# Fitting an antibody to a polar patch on a PTS EIIA domain

How does an antibody grip a surface that is mostly polar? Our target is a PTS EIIA type-4 domain-containing protein from Holdemania, and the site mixes acids, amides and an arginine with a little exposed leucine, methionine and tyrosine. Polar groups are already well served by water, so a binder has to replace the water it displaces with well-placed partners.

The target sequence: MRYLIAGHGDYAQGVLNTLKFFKDDLNNVDLLPYNNDFEQQLQAYLDRRDPAEPLCVVTDLVGGSVNLEAMRQLQTRDFYLISGANISLLLEMLFSEVSDGAQIEEIVNAAKDQMVYVNAMMGARSE

The starting antibody Fv: VH: QVQLQQSGGGLVQPGGSMKIFCAASGFKFKIYVIDWVRQSPEKGLEWVAEIKIAINGGETYYAESVKGRFTITRDDSKSRMSLQMNSLRAEDTGIYYCSGGLDFLEYWGQGTTVTVSS VL: DIQLTQTPLSLPVSLGDQASISCRSSQSLVDSDGSNMLHWYLQKPGQSPKLLIYKASVRESGVPDRFSGSGSGTDFTLKISSVEAEDLGVYFCSQNYGLTTFGGGTKLEIK

Computed backbone of the complex, before any changes:
Amino acid sequence: MRYLIAGHGDYAQGVLNTLKFFKDDLNNVDLLPYNNDFEQQLQAYLDRRDPAEPLCVVTDLVGGSVNLEAMRQLQTRDFYLISGANISLLLEMLFSEVSDGAQIEEIVNAAKDQMVYVNAMMGARSE
Amino acid sequence: QVQLQQSGGGLVQPGGSMKIFCAASGFKFKIYVIDWVRQSPEKGLEWVAEIKIAINGGETYYAESVKGRFTITRDDSKSRMSLQMNSLRAEDTGIYYCSGGLDFLEYWGQGTTVTVSS
Amino acid sequence: DIQLTQTPLSLPVSLGDQASISCRSSQSLVDSDGSNMLHWYLQKPGQSPKLLIYKASVRESGVPDRFSGSGSGTDFTLKISSVEAEDLGVYFCSQNYGLTTFGGGTKLEIK
Repeated sequence: MRYLIAGHGDYAQGVLNTLKFFKDDLNNVDLLPYNNDFEQQLQAYLDRRDPAEPLCVVTDLVGGSVNLEAMRQLQTRDFYLISGANISLLLEMLFSEVSDGAQIEEIVNAAKDQMVYVNAMMGARSE
Repeated sequence: QVQLQQSGGGLVQPGGSMKIFCAASGFKFKIYVIDWVRQSPEKGLEWVAEIKIAINGGETYYAESVKGRFTITRDDSKSRMSLQMNSLRAEDTGIYYCSGGLDFLEYWGQGTTVTVSS
Repeated sequence: DIQLTQTPLSLPVSLGDQASISCRSSQSLVDSDGSNMLHWYLQKPGQSPKLLIYKASVRESGVPDRFSGSGSGTDFTLKISSVEAEDLGVYFCSQNYGLTTFGGGTKLEIK
């Protein structure tokens, strides 16, 4: 599985830098930060990639400009698309041999449980 | 492929009512913003109404020229939408297109003619 | 409402000619992320409009390379490098920075 991390500002680079603390080999991770030519650059990336290598695109915000362009490309192209990923999701994707959308959906659903208001958890524990 | 198939339309007297329809196929209708746009020789292309996706509340918006007279609705389970047009006027005459997209008008139906005349 | 002014209203050409169509907006169409919310459509005779170019310069899938869009802010241009018979029809610009509006159209026709 190849990954393309796309987002506004330093999102893509920041995510990559964080993942490097946990996994040494990230040669299967590409970055595409948002810019004035993003739509053309995404199309060019999708045109040049090896179609035999499965692709998962990761975008910063559901419904943001990056996500909307990726969704537009998904109407005519074959790849997986995730938005709003936390680090737990991306680590599970990278360490697992993901082969289909059902596996991705399971990982996404499990990763939602890693978004917690810790104060509430510690309060329940003290009771 | 994405297709928007329209139905309804025809001749109606001033003050009358009419409902026109748009049916979608080849895509997940529920994630698309849907619009009606009309075309006449006098005004060209004129935006009429928009309905947002149901997940975000399904908000409706209308051009001032039709507000209070027209109602846009969608049924995501059947991949259909409609435009109810009441209190029709001669200036409402034109070809009505349904159009849809993620954030702008990407796909268009074939058009249906509405004629408001005595 | 945001007004879009297209020029020319009619553009007679010979096949193989370059064509250029202008769209001017009454206000800037640049969104908060820098995108130009201006789109180009072609309506062939007896057909509904079809998307050619979105966000000023991005070609829709299946649109030939002879079509290009440019401009930013208030001034936008659609160019056809070498006109073919299938390019004939009416060209519209449209914006969705605010409530959607359309230009008046430019008819591309053979001399």

Every structure and every change in binding here is computed, not measured. Numbering runs sequentially along each chain. Antibody residues are called heavy or light, and each mutant is built on the running best and compared with it.

## Light D33E

We begin in CDR-L1, where light Asp33 lies against target Tyr34 and hydrogen-bonds to it and to target Ser65. Looking at D33E, the predicted binding verdict is favorable, and this becomes the running best. Glutamate keeps both partners, with a backbone hydrogen bond to Tyr34, and adds a hydrogen bond to target His8. The extra methylene probably supplies the reach.

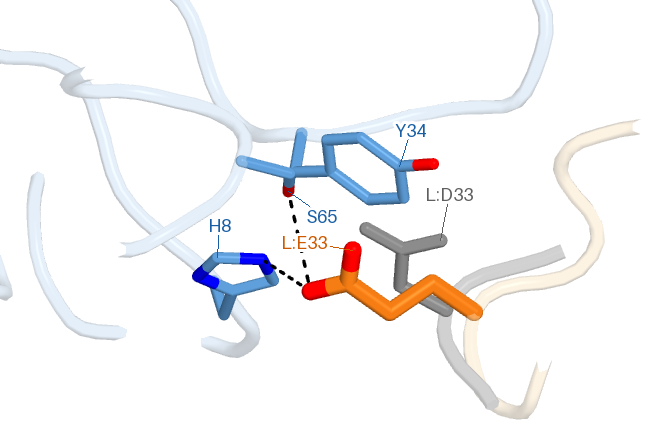
Light D33E beside target His8, Tyr34 and Ser65, with the old side chain gray, the new one orange and target residues blue. These views use one predicted model apiece and draw its polar contacts as dashes; the text follows the consensus of the predictions, so the two can differ.

## Heavy L102F and D103V

In CDR-H3, heavy Leu102 rests on target Met71 and Arg72, while heavy Asp103 touches target Leu68 and forms a salt bridge with Arg72. Introducing L102F and D103V sharply lowers predicted affinity, so we discard them. No reliable bound structure emerges. Valine cannot make the salt bridge and phenylalanine may crowd the helix, but we cannot separate the effects.

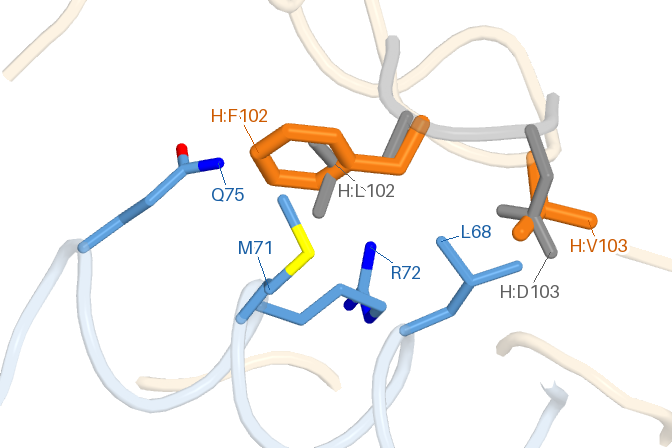
Heavy L102F and D103V with target Leu68, Met71, Arg72 and Gln75.

## Heavy I31V and Y107S

Heavy Ile31, in CDR-H1, grazes target Met71. Heavy Tyr107, in CDR-H3, leans on target Gln75 and hydrogen-bonds to it. Incorporating I31V and Y107S is expected to leave affinity about the same, and the running best stands. Neither new residue holds a steady contact, which suggests the tyrosine's bond is dispensable.

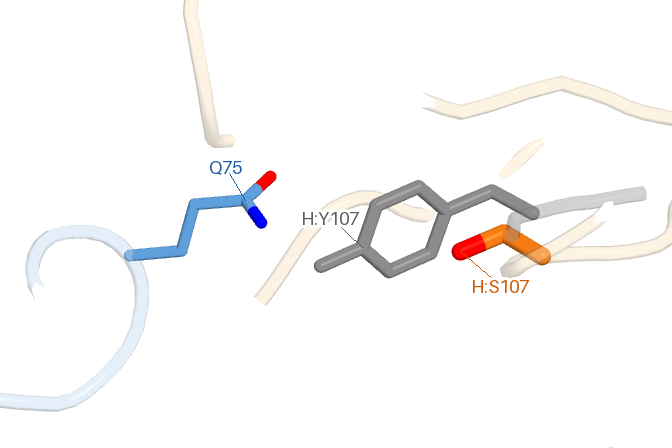
Heavy Y107S near target Gln75.

## Heavy I31V and Y107H

Take the same two residues, beside target Met71 and Gln75, and pair I31V with Y107H. The computed verdict is favorable, and we keep both. Heavy His107 hydrogen-bonds to Gln75, and heavy Val31 now settles against Met71. Only position 107 differs from the previous mutant, so histidine outperforms serine here, perhaps because it reaches the amide. Tyrosine reached it too, so the contacts do not fully explain the gain.

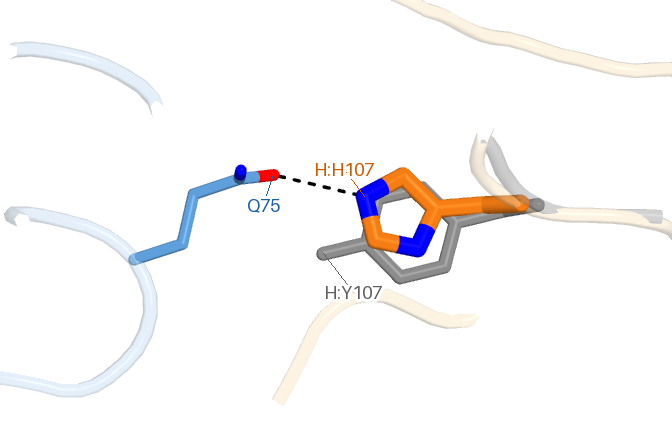
Heavy Y107H near target Gln75.

## Heavy Y32R and L102F

Heavy Tyr32, in CDR-H1, hydrogen-bonds to target Gln75, and heavy Leu102 now contacts target Leu68, Met71 and Arg72. Introducing Y32R and L102F lowers predicted affinity, and we drop them. Arginine retains the Gln75 bond, while phenylalanine trades Leu68 for Gln75. A flat ring may fit less snugly than branched leucine, though a new positive charge could also be costly.

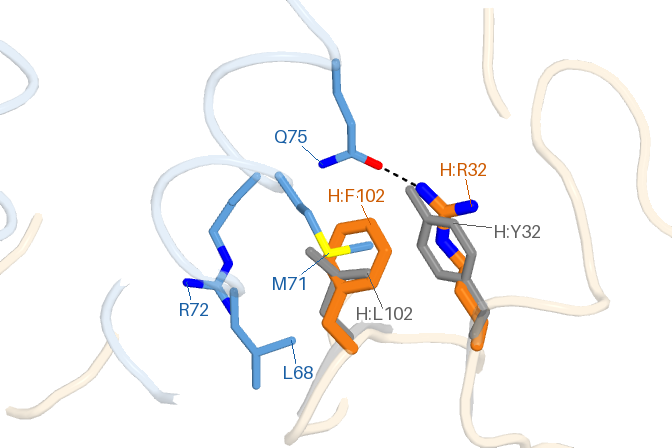
Heavy L102F and Y32R with target Leu68, Met71, Arg72 and Gln75.

## Heavy V31R, light Y54F and light R59W

Heavy Val31 sits against target Met71. Light Tyr54, a framework residue, lies across target Glu69 and Arg72 and hydrogen-bonds to Glu69. Light Arg59, in CDR-L2, brushes target Gln43. Incorporating V31R, Y54F and R59W is predicted to reduce affinity greatly, so none survives. The complex cannot be modelled with confidence. Phenylalanine lacks the hydroxyl that served Glu69, but either bulky newcomer could also be responsible.

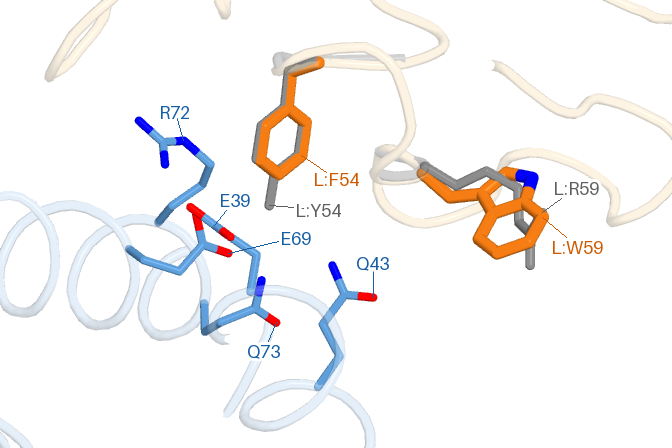
Light Y54F and R59W, laid onto the earlier design's pose, with target Glu39, Gln43, Glu69, Arg72 and Gln73.

## Heavy V31M and L102Y

Heavy Val31 and Leu102 share target Met71, and the leucine also touches target Leu68 and Arg72. For V31M with L102Y, the predicted verdict is unfavorable, and we move on without them. Methionine only skims Met71, and tyrosine loses Leu68. Larger side chains seem to match this small hydrophobic patch less well.

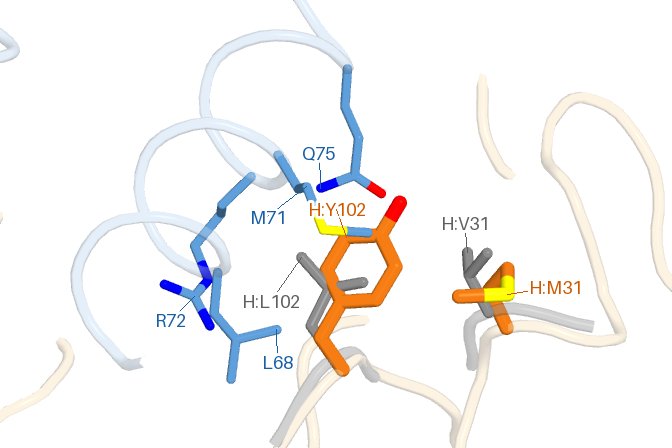
Heavy L102Y and V31M with target Leu68, Met71, Arg72 and Gln75.

## Heavy L102Y and light V58Y

Heavy Leu102 covers that same patch, while light Val58, in CDR-L2, rests against target Glu39. Introducing L102Y and V58Y lowers expected affinity steeply, and both are rejected. There is no trustworthy structure to inspect. The previous mutant still docked with heavy Tyr102, so the ring at light 58 may add strain, although the backgrounds also differ at heavy 31.

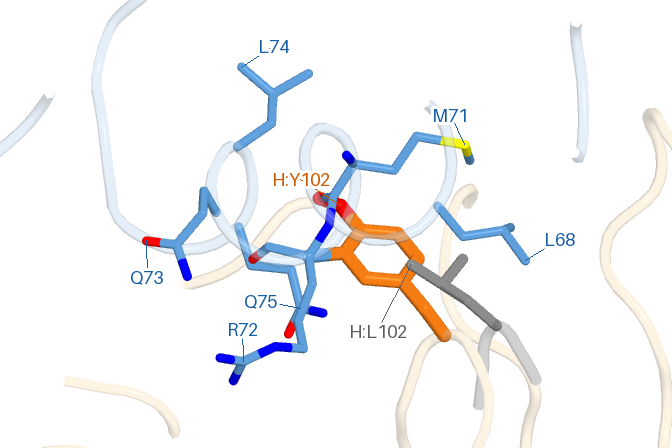
Heavy L102Y with target Leu68, Met71, Arg72, Gln73, Leu74 and Gln75.

## Heavy L102R, heavy H107F and light Y54W

Here the starting points are heavy Leu102 on the hydrophobic patch, heavy His107 bonded to target Gln75, and light Tyr54 bonded to target Glu69. Incorporating L102R, H107F and Y54W is predicted to cut affinity severely, leaving the running best unchanged. The binding geometry becomes uncertain. Arginine would bring positive charge beside target Arg72, phenylalanine cannot replace histidine's hydrogen bond, and tryptophan is bulkier than tyrosine. Any of these could matter.

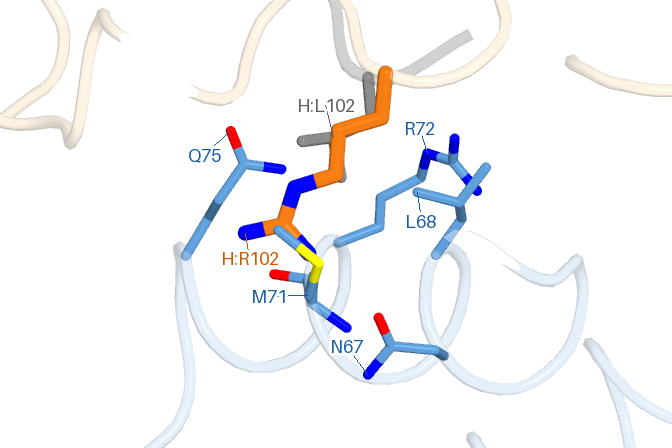
Heavy L102R, laid onto the earlier design's pose, with target Asn67, Leu68, Met71, Arg72 and Gln75.

## Light E33D

Light Glu33 hydrogen-bonds to target His8, Tyr34 and Ser65. Looking at E33D, the computed verdict is unfavorable, so glutamate stays. Aspartate keeps the Ser65 bond and still touches Tyr34, but loses its hydrogen bonds to His8 and Tyr34. Elsewhere, heavy Leu102 slips off target Leu68. With the charge unchanged, length is the likely explanation.

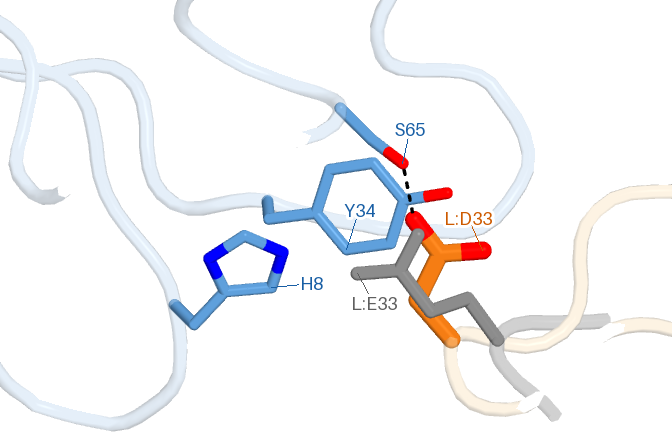
Light E33D with target His8, Tyr34 and Ser65.

## Light S35K and E60A

Light Ser35, in CDR-L1, makes only glancing contact with target Tyr34 and Glu39, and light Glu60, in CDR-L2, has no steady partner. Introducing S35K and E60A raises predicted affinity, and we carry both forward. Lysine lies along Tyr34, hydrogen-bonds to the backbone of target Asn35 and Asn36, and forms a salt bridge with Glu39. That network is a plausible cause. Alanine makes no lasting contact, yet removing a negative charge may also help against an acidic surface.

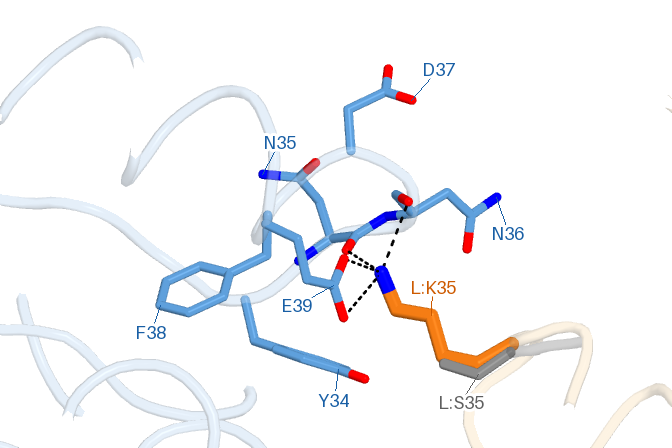
Light S35K with target Tyr34, Asn35, Asn36, Asp37, Phe38 and Glu39.

## Heavy I55K, heavy L105I and light S57R

Heavy Ile55, in CDR-H2, and heavy Leu105, in CDR-H3, make no steady contact. Light Ser57, in CDR-L2, hydrogen-bonds to target Gln40. Incorporating I55K, L105I and S57R is expected to boost affinity, and all three join the running best. Arginine forms a salt bridge with target Asp37 and bonds to the target Asn36 backbone. Lysine just grazes target Val62, and isoleucine stays out of contact. Light Val58 and Ser61 also pick up target Gln40 and Thr76, respectively. The new charge pair is a likely contributor, though it is not tested alone.

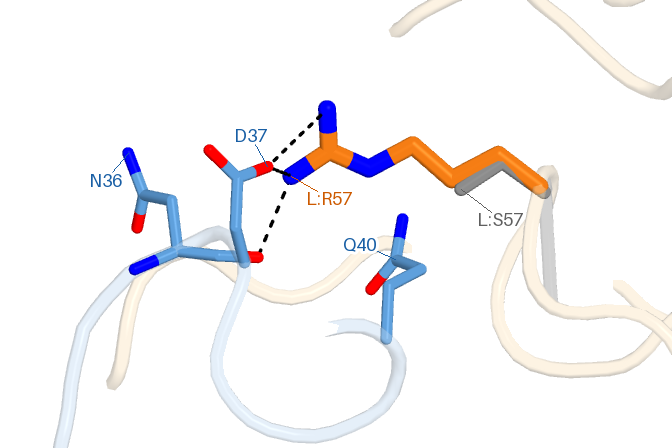
Light S57R with target Asn36, Asp37 and Gln40.

## Heavy Y32N and light K35R

Heavy Tyr32 rests on and bonds to target Gln75, while light Lys35 ties target Glu39 to the neighboring loop. For Y32N with K35R, the predicted verdict is unfavorable, and neither is kept. Asparagine loses contact, probably being too short. Arginine keeps the salt bridge and the target Asn35 bond, but exchanges the target Asn36 backbone bond for one to target Tyr34. Hydrogen bonds from heavy Glu106 to Gln75 and light Glu33 to Tyr34 also vanish, as does light Val58's contact with target Gln40. Either substitution might unsettle its neighbors.

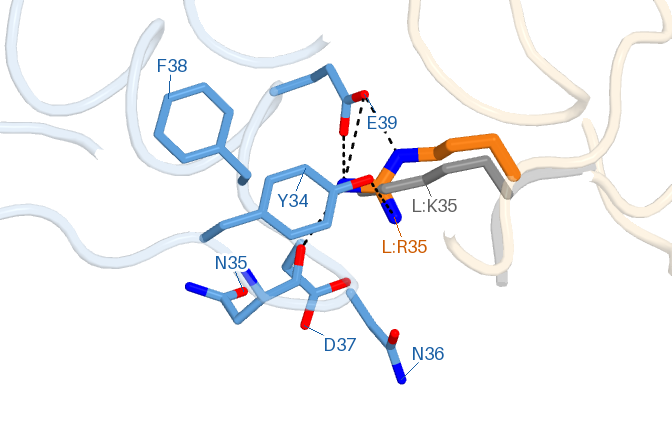
Light K35R with target Tyr34, Asn35, Asn36, Asp37, Phe38 and Glu39.

## Light G34L and Y54G

Light Gly34, in CDR-L1, lightly touches target Asn36, and light Tyr54 spans target Glu69 and Arg72. Introducing G34L and Y54G lowers predicted affinity drastically, so we discard them. No dependable complex appears. Removing the ring probably leaves a gap, and leucine may distort a loop that relies on glycine's flexibility.

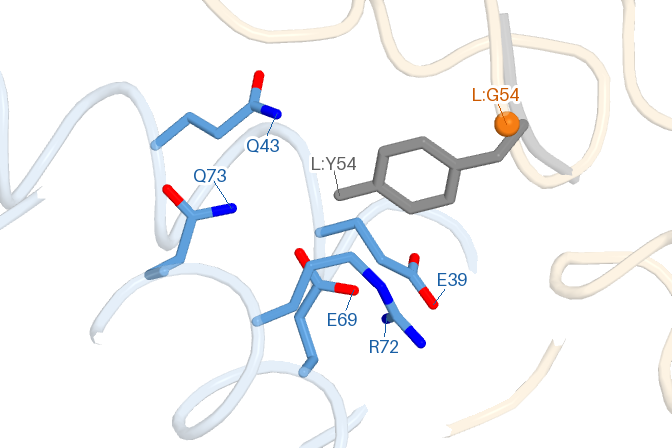
Light Y54G, laid onto the earlier design's pose, with target Glu39, Gln43, Glu69, Arg72 and Gln73.

## What this target asks of a binder

The overall best carries heavy I31V, I55K, L105I and Y107H, with light D33E, S35K, S57R and E60A. It is predicted to bind far better than the start, with a confidently modelled interface.

Its sequence: VH: QVQLQQSGGGLVQPGGSMKIFCAASGFKFKVYVIDWVRQSPEKGLEWVAEIKIAKNGGETYYAESVKGRFTITRDDSKSRMSLQMNSLRAEDTGIYYCSGGLDFIEHWGQGTTVTVSS VL: DIQLTQTPLSLPVSLGDQASISCRSSQSLVDSEGKNMLHWYLQKPGQSPKLLIYKARVRASGVPDRFSGSGSGTDFTLKISSVEAEDLGVYFCSQNYGLTTFGGGTKLEIK

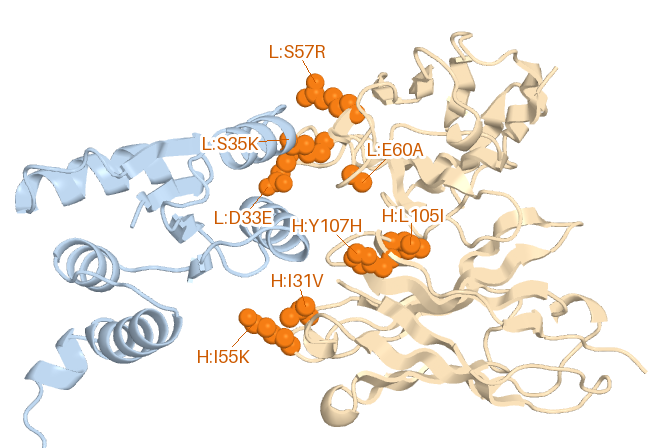
The whole final complex, with the target pale blue, the binder pale orange and side chains that differ from the start as orange spheres.

The predictions favor polar side chains long enough to reach their partners. The clearest case is glutamate at light 33, for target His8, Tyr34 and Ser65. Lysine at light 35 and arginine at light 57 answer target Glu39 and Asp37 while bonding to the loop backbone, and light Lys55 also pairs with Glu39.

Along the helix, the favored design meets target Arg72 with heavy Asp103, Phe104 and Glu106, and target Gln75 with heavy Tyr32 and His107. Compact aliphatic residues, heavy Val31 and Leu102, cover target Met71, with the leucine extending to target Leu68. Light Tyr54 offers a ring to Arg72 and a hydroxyl to target Glu69.

Avoid shortening light 33, putting rings or arginine at heavy 102, or replacing light Tyr54. The last two cautions rest on combined substitutions, but every mutant that changes either position is predicted to bind less well.